Student: The target is an SRPBCC domain-containing protein from Pseudonocardiaceae, with this sequence: MADASSATTKEFGFTRIIDAPRERVFEAWTDPDQLAAWWGPTGFSTARSTVSIDARPGGEWAATMKSDGEDGTEVPFHGVYKDLESPSVLSFTLIDDNHVDADNAELIVVAFNDQGEKTEIVFKQIGHLPDEQIEPSRQGWLSFMESLADYLAQA

The starting design is a 66-residue minibinder: MSEEEKNELLKEIREAMRLVRENPNYSESTMFLAFFYAYVSQDDITDEELEEARKELERLLERIRQ

Folding the sequences together gives this model.
Amino acid sequence: MADASSATTKEFGFTRIIDAPRERVFEAWTDPDQLAAWWGPTGFSTARSTVSIDARPGGEWAATMKSDGEDGTEVPFHGVYKDLESPSVLSFTLIDDNHVDADNAELIVVAFNDQGEKTEIVFKQIGHLPDEQIEPSRQGWLSFMESLADYLAQA
Amino acid sequence: MSEEEKNELLKEIREAMRLVRENPNYSESTMFLAFFYAYVSQDDITDEELEEARKELERLLERIRQ
């Protein structure tokens, strides 16, 4: 067991209002064509050919976002769905290429609370990020949420 | 002035992402570096946040150079 990677479990998150009903928001997270259109923070994009989604408990998912800059750096994501209760709850693991140990997997939990024509997203990440990485990671996910909001505003 | 500092930091983060991807023995995550890039690139990032980001990048680069 890697003792350095088994440090205290950390939890961080945020709440964000999205201007779309939760059925549309949930579908954007679970439909591979839609996920490809928004997955990534500002400055990144995701080719549809890298997205695979098996949207069920125990199903695998993958996507690779790529820097829009000259270097074209690719950042692969993959993991496993844990809970998938359309349209209210989605949870899945994030597995890093360099940290594939199950004990170190990050868990993402997303609640989609009904706000009529809008959705309250309650986002939580549970895992082992060092303290100094928590705030940049929260802001990165908020940038993902901006991409999601932009996508849904167009559709 | 803050814009030049931000652009230099963004360049260093991209270089770090490349280094980590090319060396699978690094403990650092390209996912975190991508999130870090997005964080630093915010239009309304404060000088205090930029300074904290620079310190975090320095710690990360020290680990990568091991």

Where do they meet?

Tutor: The binder's second helix lies between a largely hydrophobic target patch, including Phe44, Val75, Phe77 and Leu94, and a target helix carrying Glu132, Gln133, Pro136 and Trp141. The preceding binder loop meets the target's Asp96, Asn98 and His99, while the first and third helices touch the edges. All the structures and changes in binding here come from computation, with nothing measured.

Student: What does Arg14His do in the binder's first helix?

Tutor: Predicted binding is essentially unchanged, so the starting sequence remains the working design, our best so far. Arginine only grazes the target's Asp71, and histidine is similarly loose beside Ser67, Gly69 and Asp71.

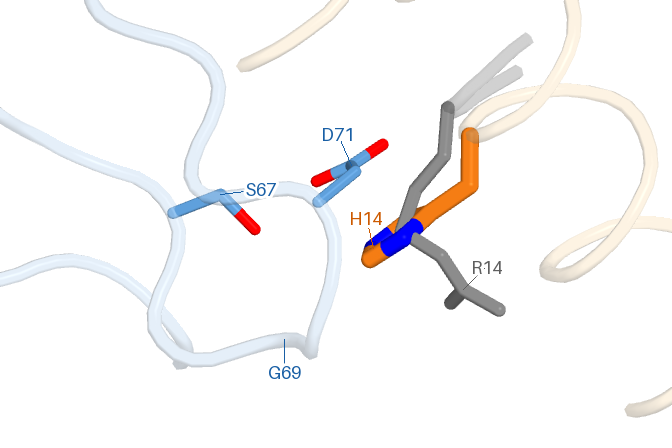
Arg14His near target Ser67, Gly69 and Asp71, with the old side chain gray, the new one orange and target residues blue. In every panel, a dashed line is a polar contact in that particular model; only those that persist from model to model count as bonds in the text.

Student: And Glu56Leu, in the third helix?

Tutor: That brings a large predicted gain and becomes the working design. The glutamate sits against the target's Glu132, putting negative charges together. Leucine keeps the contact without the charge, and the binder's Arg63 gains a salt bridge to Glu132. Relief of repulsion is the likely explanation.

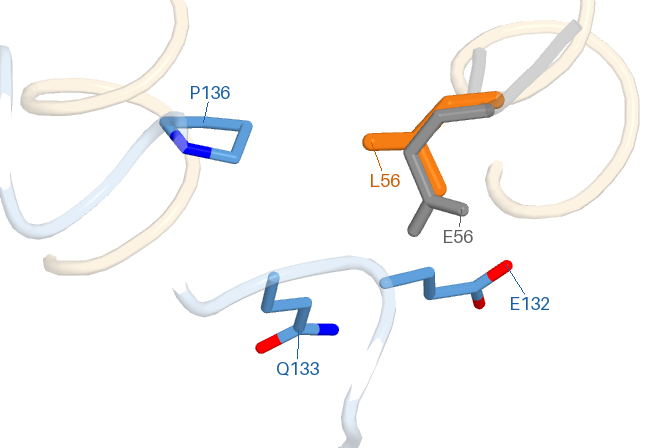
Glu56Leu with target Glu132, Gln133 and Pro136.

Student: What about Phe32Ile, in the second helix?

Tutor: It comes out far behind in the prediction. Phenylalanine rests against the target's Gln133 and Pro136, whereas isoleucine reaches only Gln133. Aromatic rings pair well with proline, and a shorter, branched side chain probably cannot cover the same surface.

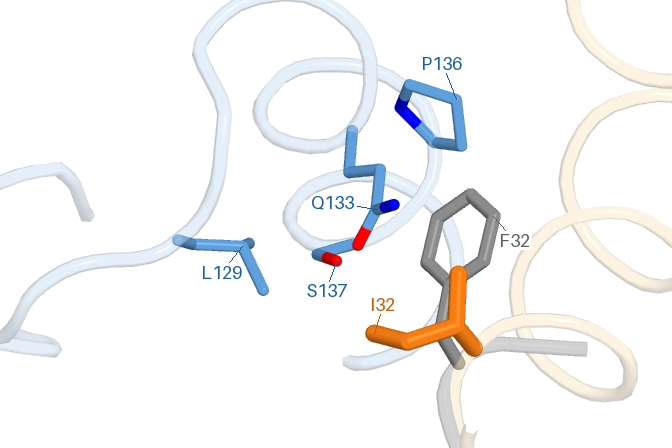
Phe32Ile with target Leu129, Gln133, Pro136 and Ser137.

Student: How does Arg14Glu fare?

Tutor: It is about level in the prediction, so arginine stays. Glutamate trades faint contacts with the target's Asp71 and Thr73 for a hydrogen bond to Ser67. That bond alone apparently adds little, even though it looks like a firmer attachment.

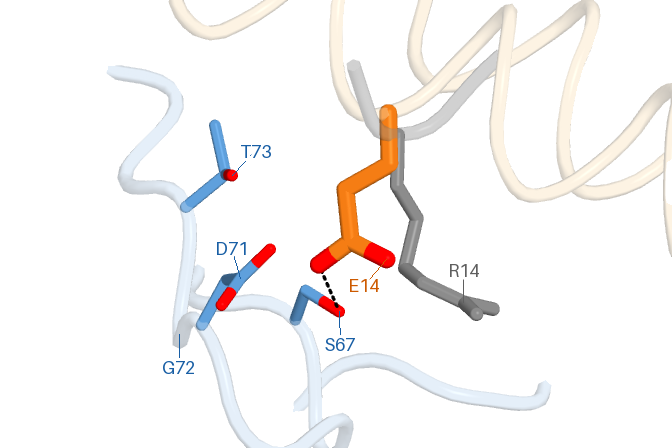
Arg14Glu with target Ser67, Asp71, Gly72 and Thr73.

Student: Suppose Tyr26Trp, Glu28Lys and Thr30Asp come together.

Tutor: The variant is expected to reduce affinity sharply. Loop positions 26 and 28 make only glancing contacts before and after. At the start of the second helix, Thr30 lies against the target's Val75, while aspartate there puts a negative charge near Asp96. The binder's Arg59 also loses its salt bridge to Glu132. Repulsion is plausible, but no swap is isolated.

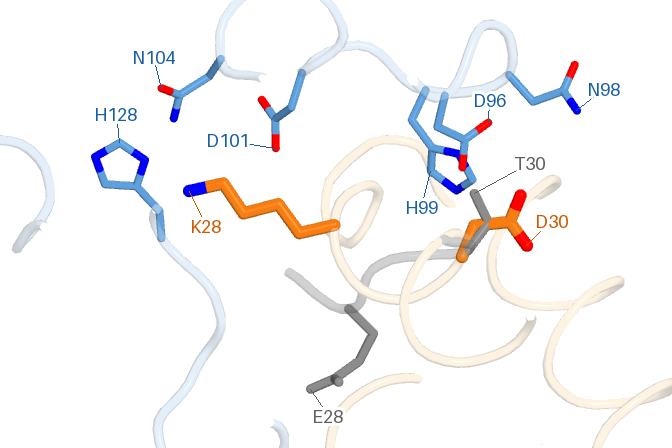
Glu28Lys and Thr30Asp near target Asp96, Asn98 and His99, with the old binder laid onto the new pose.

Student: What happens with Phe35Leu, in the middle of the second helix?

Tutor: There is no real predicted change, and the swap is not kept. Leucine gives up the target's Phe77 but still meets Ser137, Gly140, Trp141 and Phe144. The ring seems dispensable here, despite its aromatic neighbors.

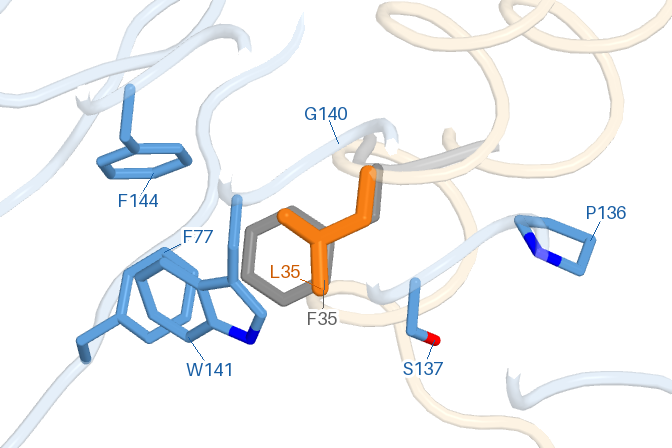
Phe35Leu with target Phe77, Ser137, Gly140, Trp141 and Phe144.

Student: And Arg14His, now with Leu56 present?

Tutor: This time it comes out ahead in the prediction and joins the working design. Where arginine skims the target's Asp71 and Thr73, histidine nestles against Asp71 and hydrogen-bonds to both it and Ser67, though the binder's Met17 loses Thr73. The compact polar ring may suit this loop, but the same swap was neutral earlier, so the benefit may depend on the exact pose.

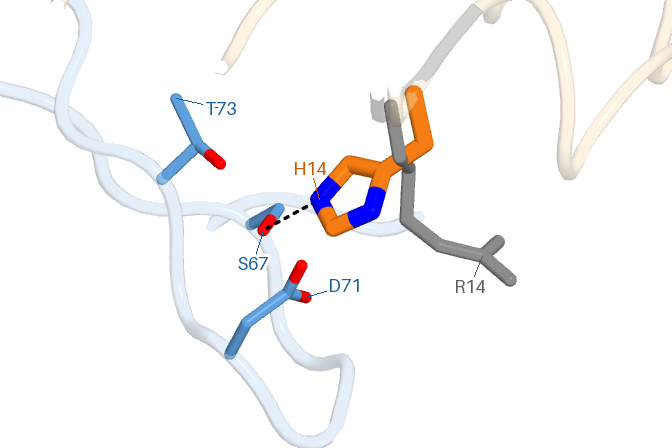
Arg14His with target Ser67, Asp71 and Thr73.

Student: What does Phe36Tyr do in the second helix?

Tutor: It gives a large predicted loss. Phenylalanine leans on the target's Pro136, but tyrosine finds no lasting contact. Elsewhere in the binder, His14 loses its bond to Ser67, and Met17 shifts from Phe44 to Thr73. Perhaps accommodating the added hydroxyl disturbs how the whole binder sits.

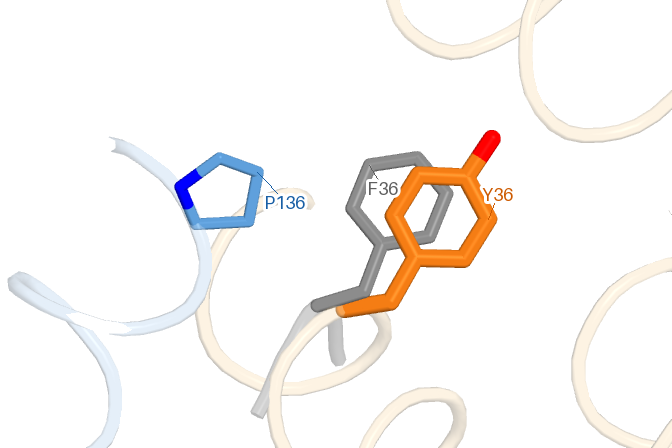
Phe36Tyr with target Pro136.

Student: How about Leu60Val, in the third helix?

Tutor: Predicted affinity hardly moves, so leucine stays. It only brushes the target's Gln133, and valine makes no consistent contact. The binder's Thr30 picks up a hydrogen bond to Asn98, but position 60 itself appears peripheral.

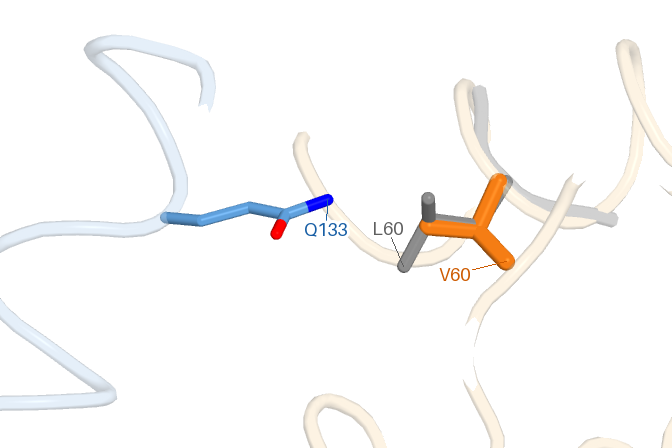
Leu60Val with target Gln133.

Student: And Met31Leu, early in the second helix?

Tutor: That is expected to reduce affinity. Methionine extends across the target's Phe77, Leu94 and Asp96, while leucine keeps Phe77 and Leu94 but misses Asp96. Both are hydrophobic, so methionine's reach and flexibility may be what matters.

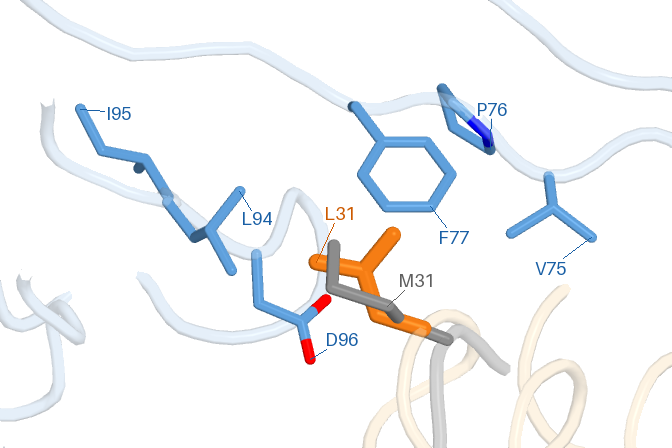
Met31Leu with target Phe77, Leu94 and Asp96.

Student: What about Arg18Met, Arg21Tyr and Ala38Leu combined?

Tutor: They come out far behind in the prediction. In the first helix, position 18 remains marginal, and Arg21's contact with the target's Pro76 gives way to a faint one between tyrosine and Glu74. In the second, leucine meets Pro41 as alanine did. Meanwhile, the binder's His14, Met17 and Thr30 lose contacts with Ser67, Phe44 and Val75, respectively. Leucine's bulk might push the binder outward, though any of the swaps could contribute.

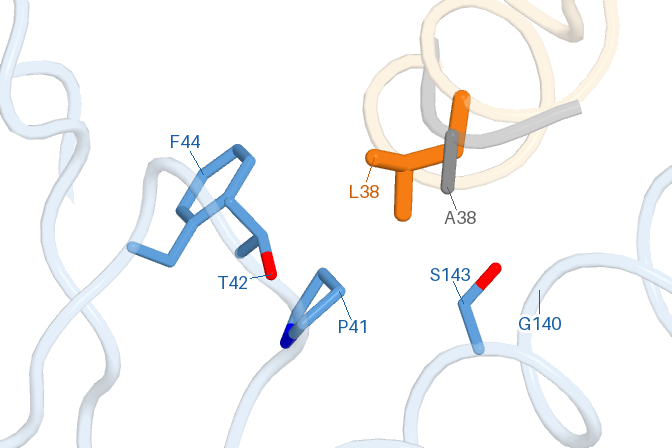
Ala38Leu with target Pro41, Thr42, Phe44, Gly140 and Ser143.

Student: And His14Asn with Met31Leu and Phe32Thr?

Tutor: The predicted loss is large. Asparagine lacks histidine's hydrogen bonds to the target's Ser67 and Asp71, and leucine retains only Phe77. Threonine hydrogen-bonds to Gln133 but abandons Pro136. Met31Leu is already unfavorable alone, and the other swaps may add to that, but their shares are unknown.

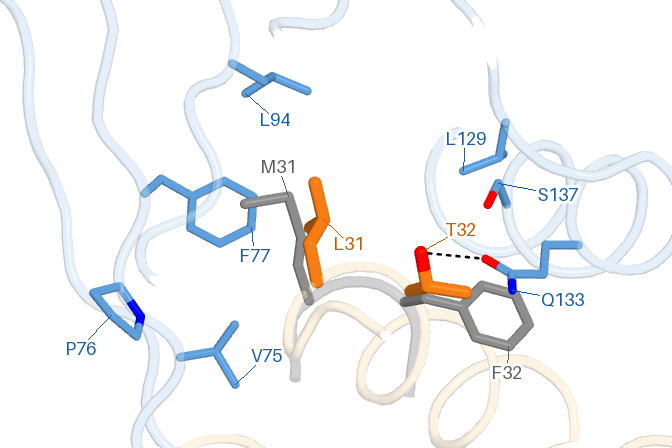
Met31Leu and Phe32Thr with target Phe77, Leu94, Gln133 and Ser137.

Student: What does Met31Lys do?

Tutor: It roughly ties in the prediction, and methionine stays. Lysine loses the target's Leu94 and Asp96, but lies along Val75 and Phe77 and hydrogen-bonds to the backbone of Ile95. Its long, unbranched chain can probably mimic methionine while its charged tip finds a polar partner, which leucine cannot do.

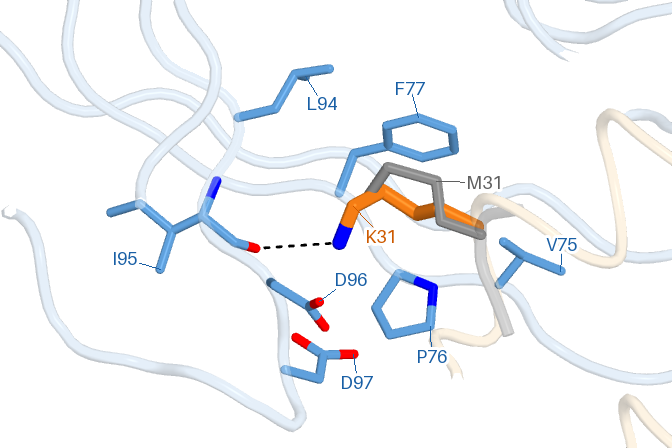
Met31Lys with target Val75, Phe77, Leu94, Ile95 and Asp96.

Student: How do Glu28Arg, Met31Val and Phe32Ile fare together?

Tutor: They are expected to reduce affinity greatly. Arginine only skirts the target's Asp96, valine keeps just Phe77, and isoleucine again misses Pro136. The binder also loses Ser27's backbone bond to His99 and the salt bridges from Arg59 and Arg63 to Glu132. Phe32Ile is costly alone, so this says little about the other swaps.

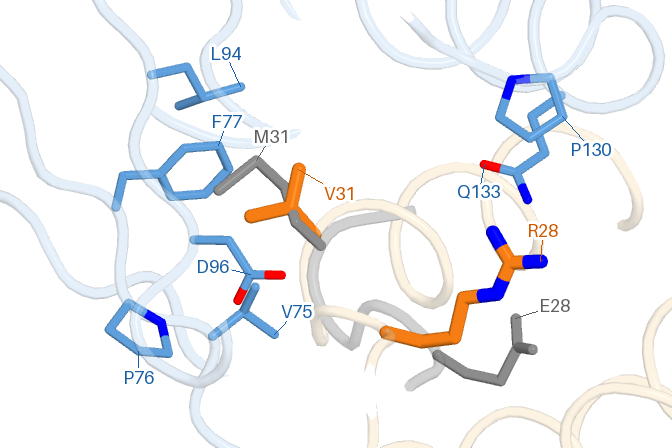
Met31Val and Glu28Arg with target Phe77, Leu94, Asp96 and Gln133.

Student: And Tyr39Leu, further along the second helix?

Tutor: That variant falls far behind in the prediction. Tyrosine spans the target's Pro136 and Gln139, while leucine holds only Gln139. As at binder positions 32 and 36, losing contact with Pro136 accompanies the drop, suggesting that covering this proline matters.

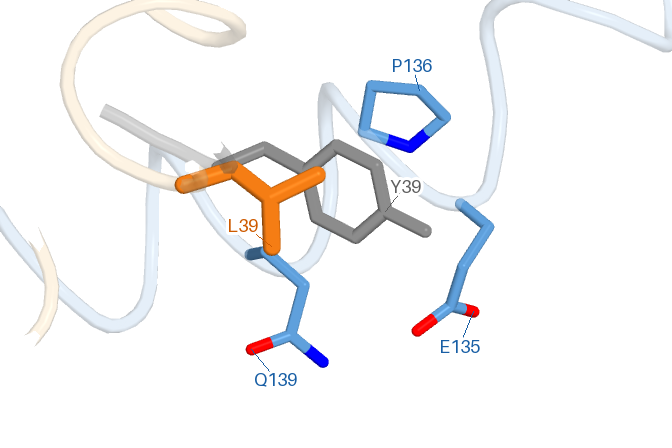
Tyr39Leu with target Glu135, Pro136 and Gln139.

Student: What about Glu28Asn, in the loop?

Tutor: It produces a predicted loss. Glutamate lightly touches the target's Asn98, His99 and Gln133, and asparagine stays just as tenuously near His99 and Gln133. Such weak contacts don't explain the result.

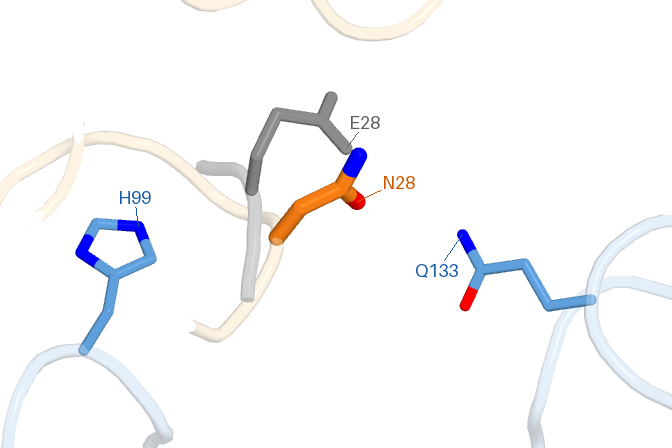
Glu28Asn with target His99 and Gln133.

Student: And Ser27Gly, Ala34Val and Phe35Asn together?

Tutor: The combination is expected to enhance affinity and becomes the working design. Glycine gives up serine's backbone bond to the target's His99. Valine keeps alanine's contact with Phe44 and trades Val75 for Pro41 and Met65. Asparagine leaves Phe77 and Phe144, stays against Ser137 and Gly140, and hydrogen-bonds to the backbone of Trp141.

The binder's Pro24 also gains contact with Asn98, while Thr30 gains Phe77 and a backbone bond to Asp96. A larger residue at 34 beside a smaller one at 35 may let the helix settle differently, but no single swap can take the credit.

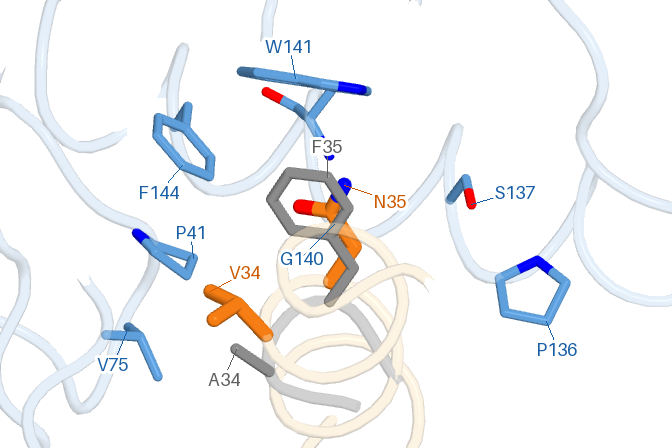
Phe35Asn and Ala34Val with target Pro41, Val75, Ser137, Gly140, Trp141 and Phe144.

Student: Which design is best overall?

Tutor: That one, carrying Arg14His, Ser27Gly, Ala34Val, Phe35Asn and Glu56Leu. It comes out far ahead of the start in the prediction, with a confidently modelled interface. Its sequence is: MSEEEKNELLKEIHEAMRLVRENPNYGESTMFLVNFYAYVSQDDITDEELEEARKLLERLLERIRQ

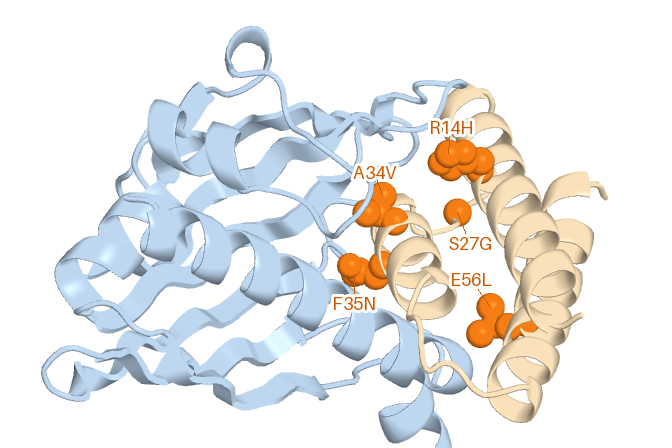
The final complex, with the target pale blue, the binder pale orange and side chains that differ from the start as orange spheres.

Student: So what does this target want from a binder?

Tutor: The predictions favor aromatic cover for the target's Pro136, from binder residues Phe32, Phe36 and Tyr39. They favor a long, flexible side chain at 31, where methionine finally reaches the target's Met65, Phe77, Leu94, Trp141 and Phe144. Near the target's Glu132, they prefer uncharged Leu56, with Arg59 supplying a salt bridge.

Position 35 need not be aromatic, and asparagine is favored there in company with Val34 and Gly27. Histidine suits position 14, although its hydrogen bonds do not persist in the final model. Glu28 is worth keeping, and so, on less direct evidence, are the small Thr30 and Ala38.

The predictions argue against shorter, branched replacements at 31, 32 or 39, an added hydroxyl at 36, and negative charge facing the target's Glu132 or, more tentatively, Asp96.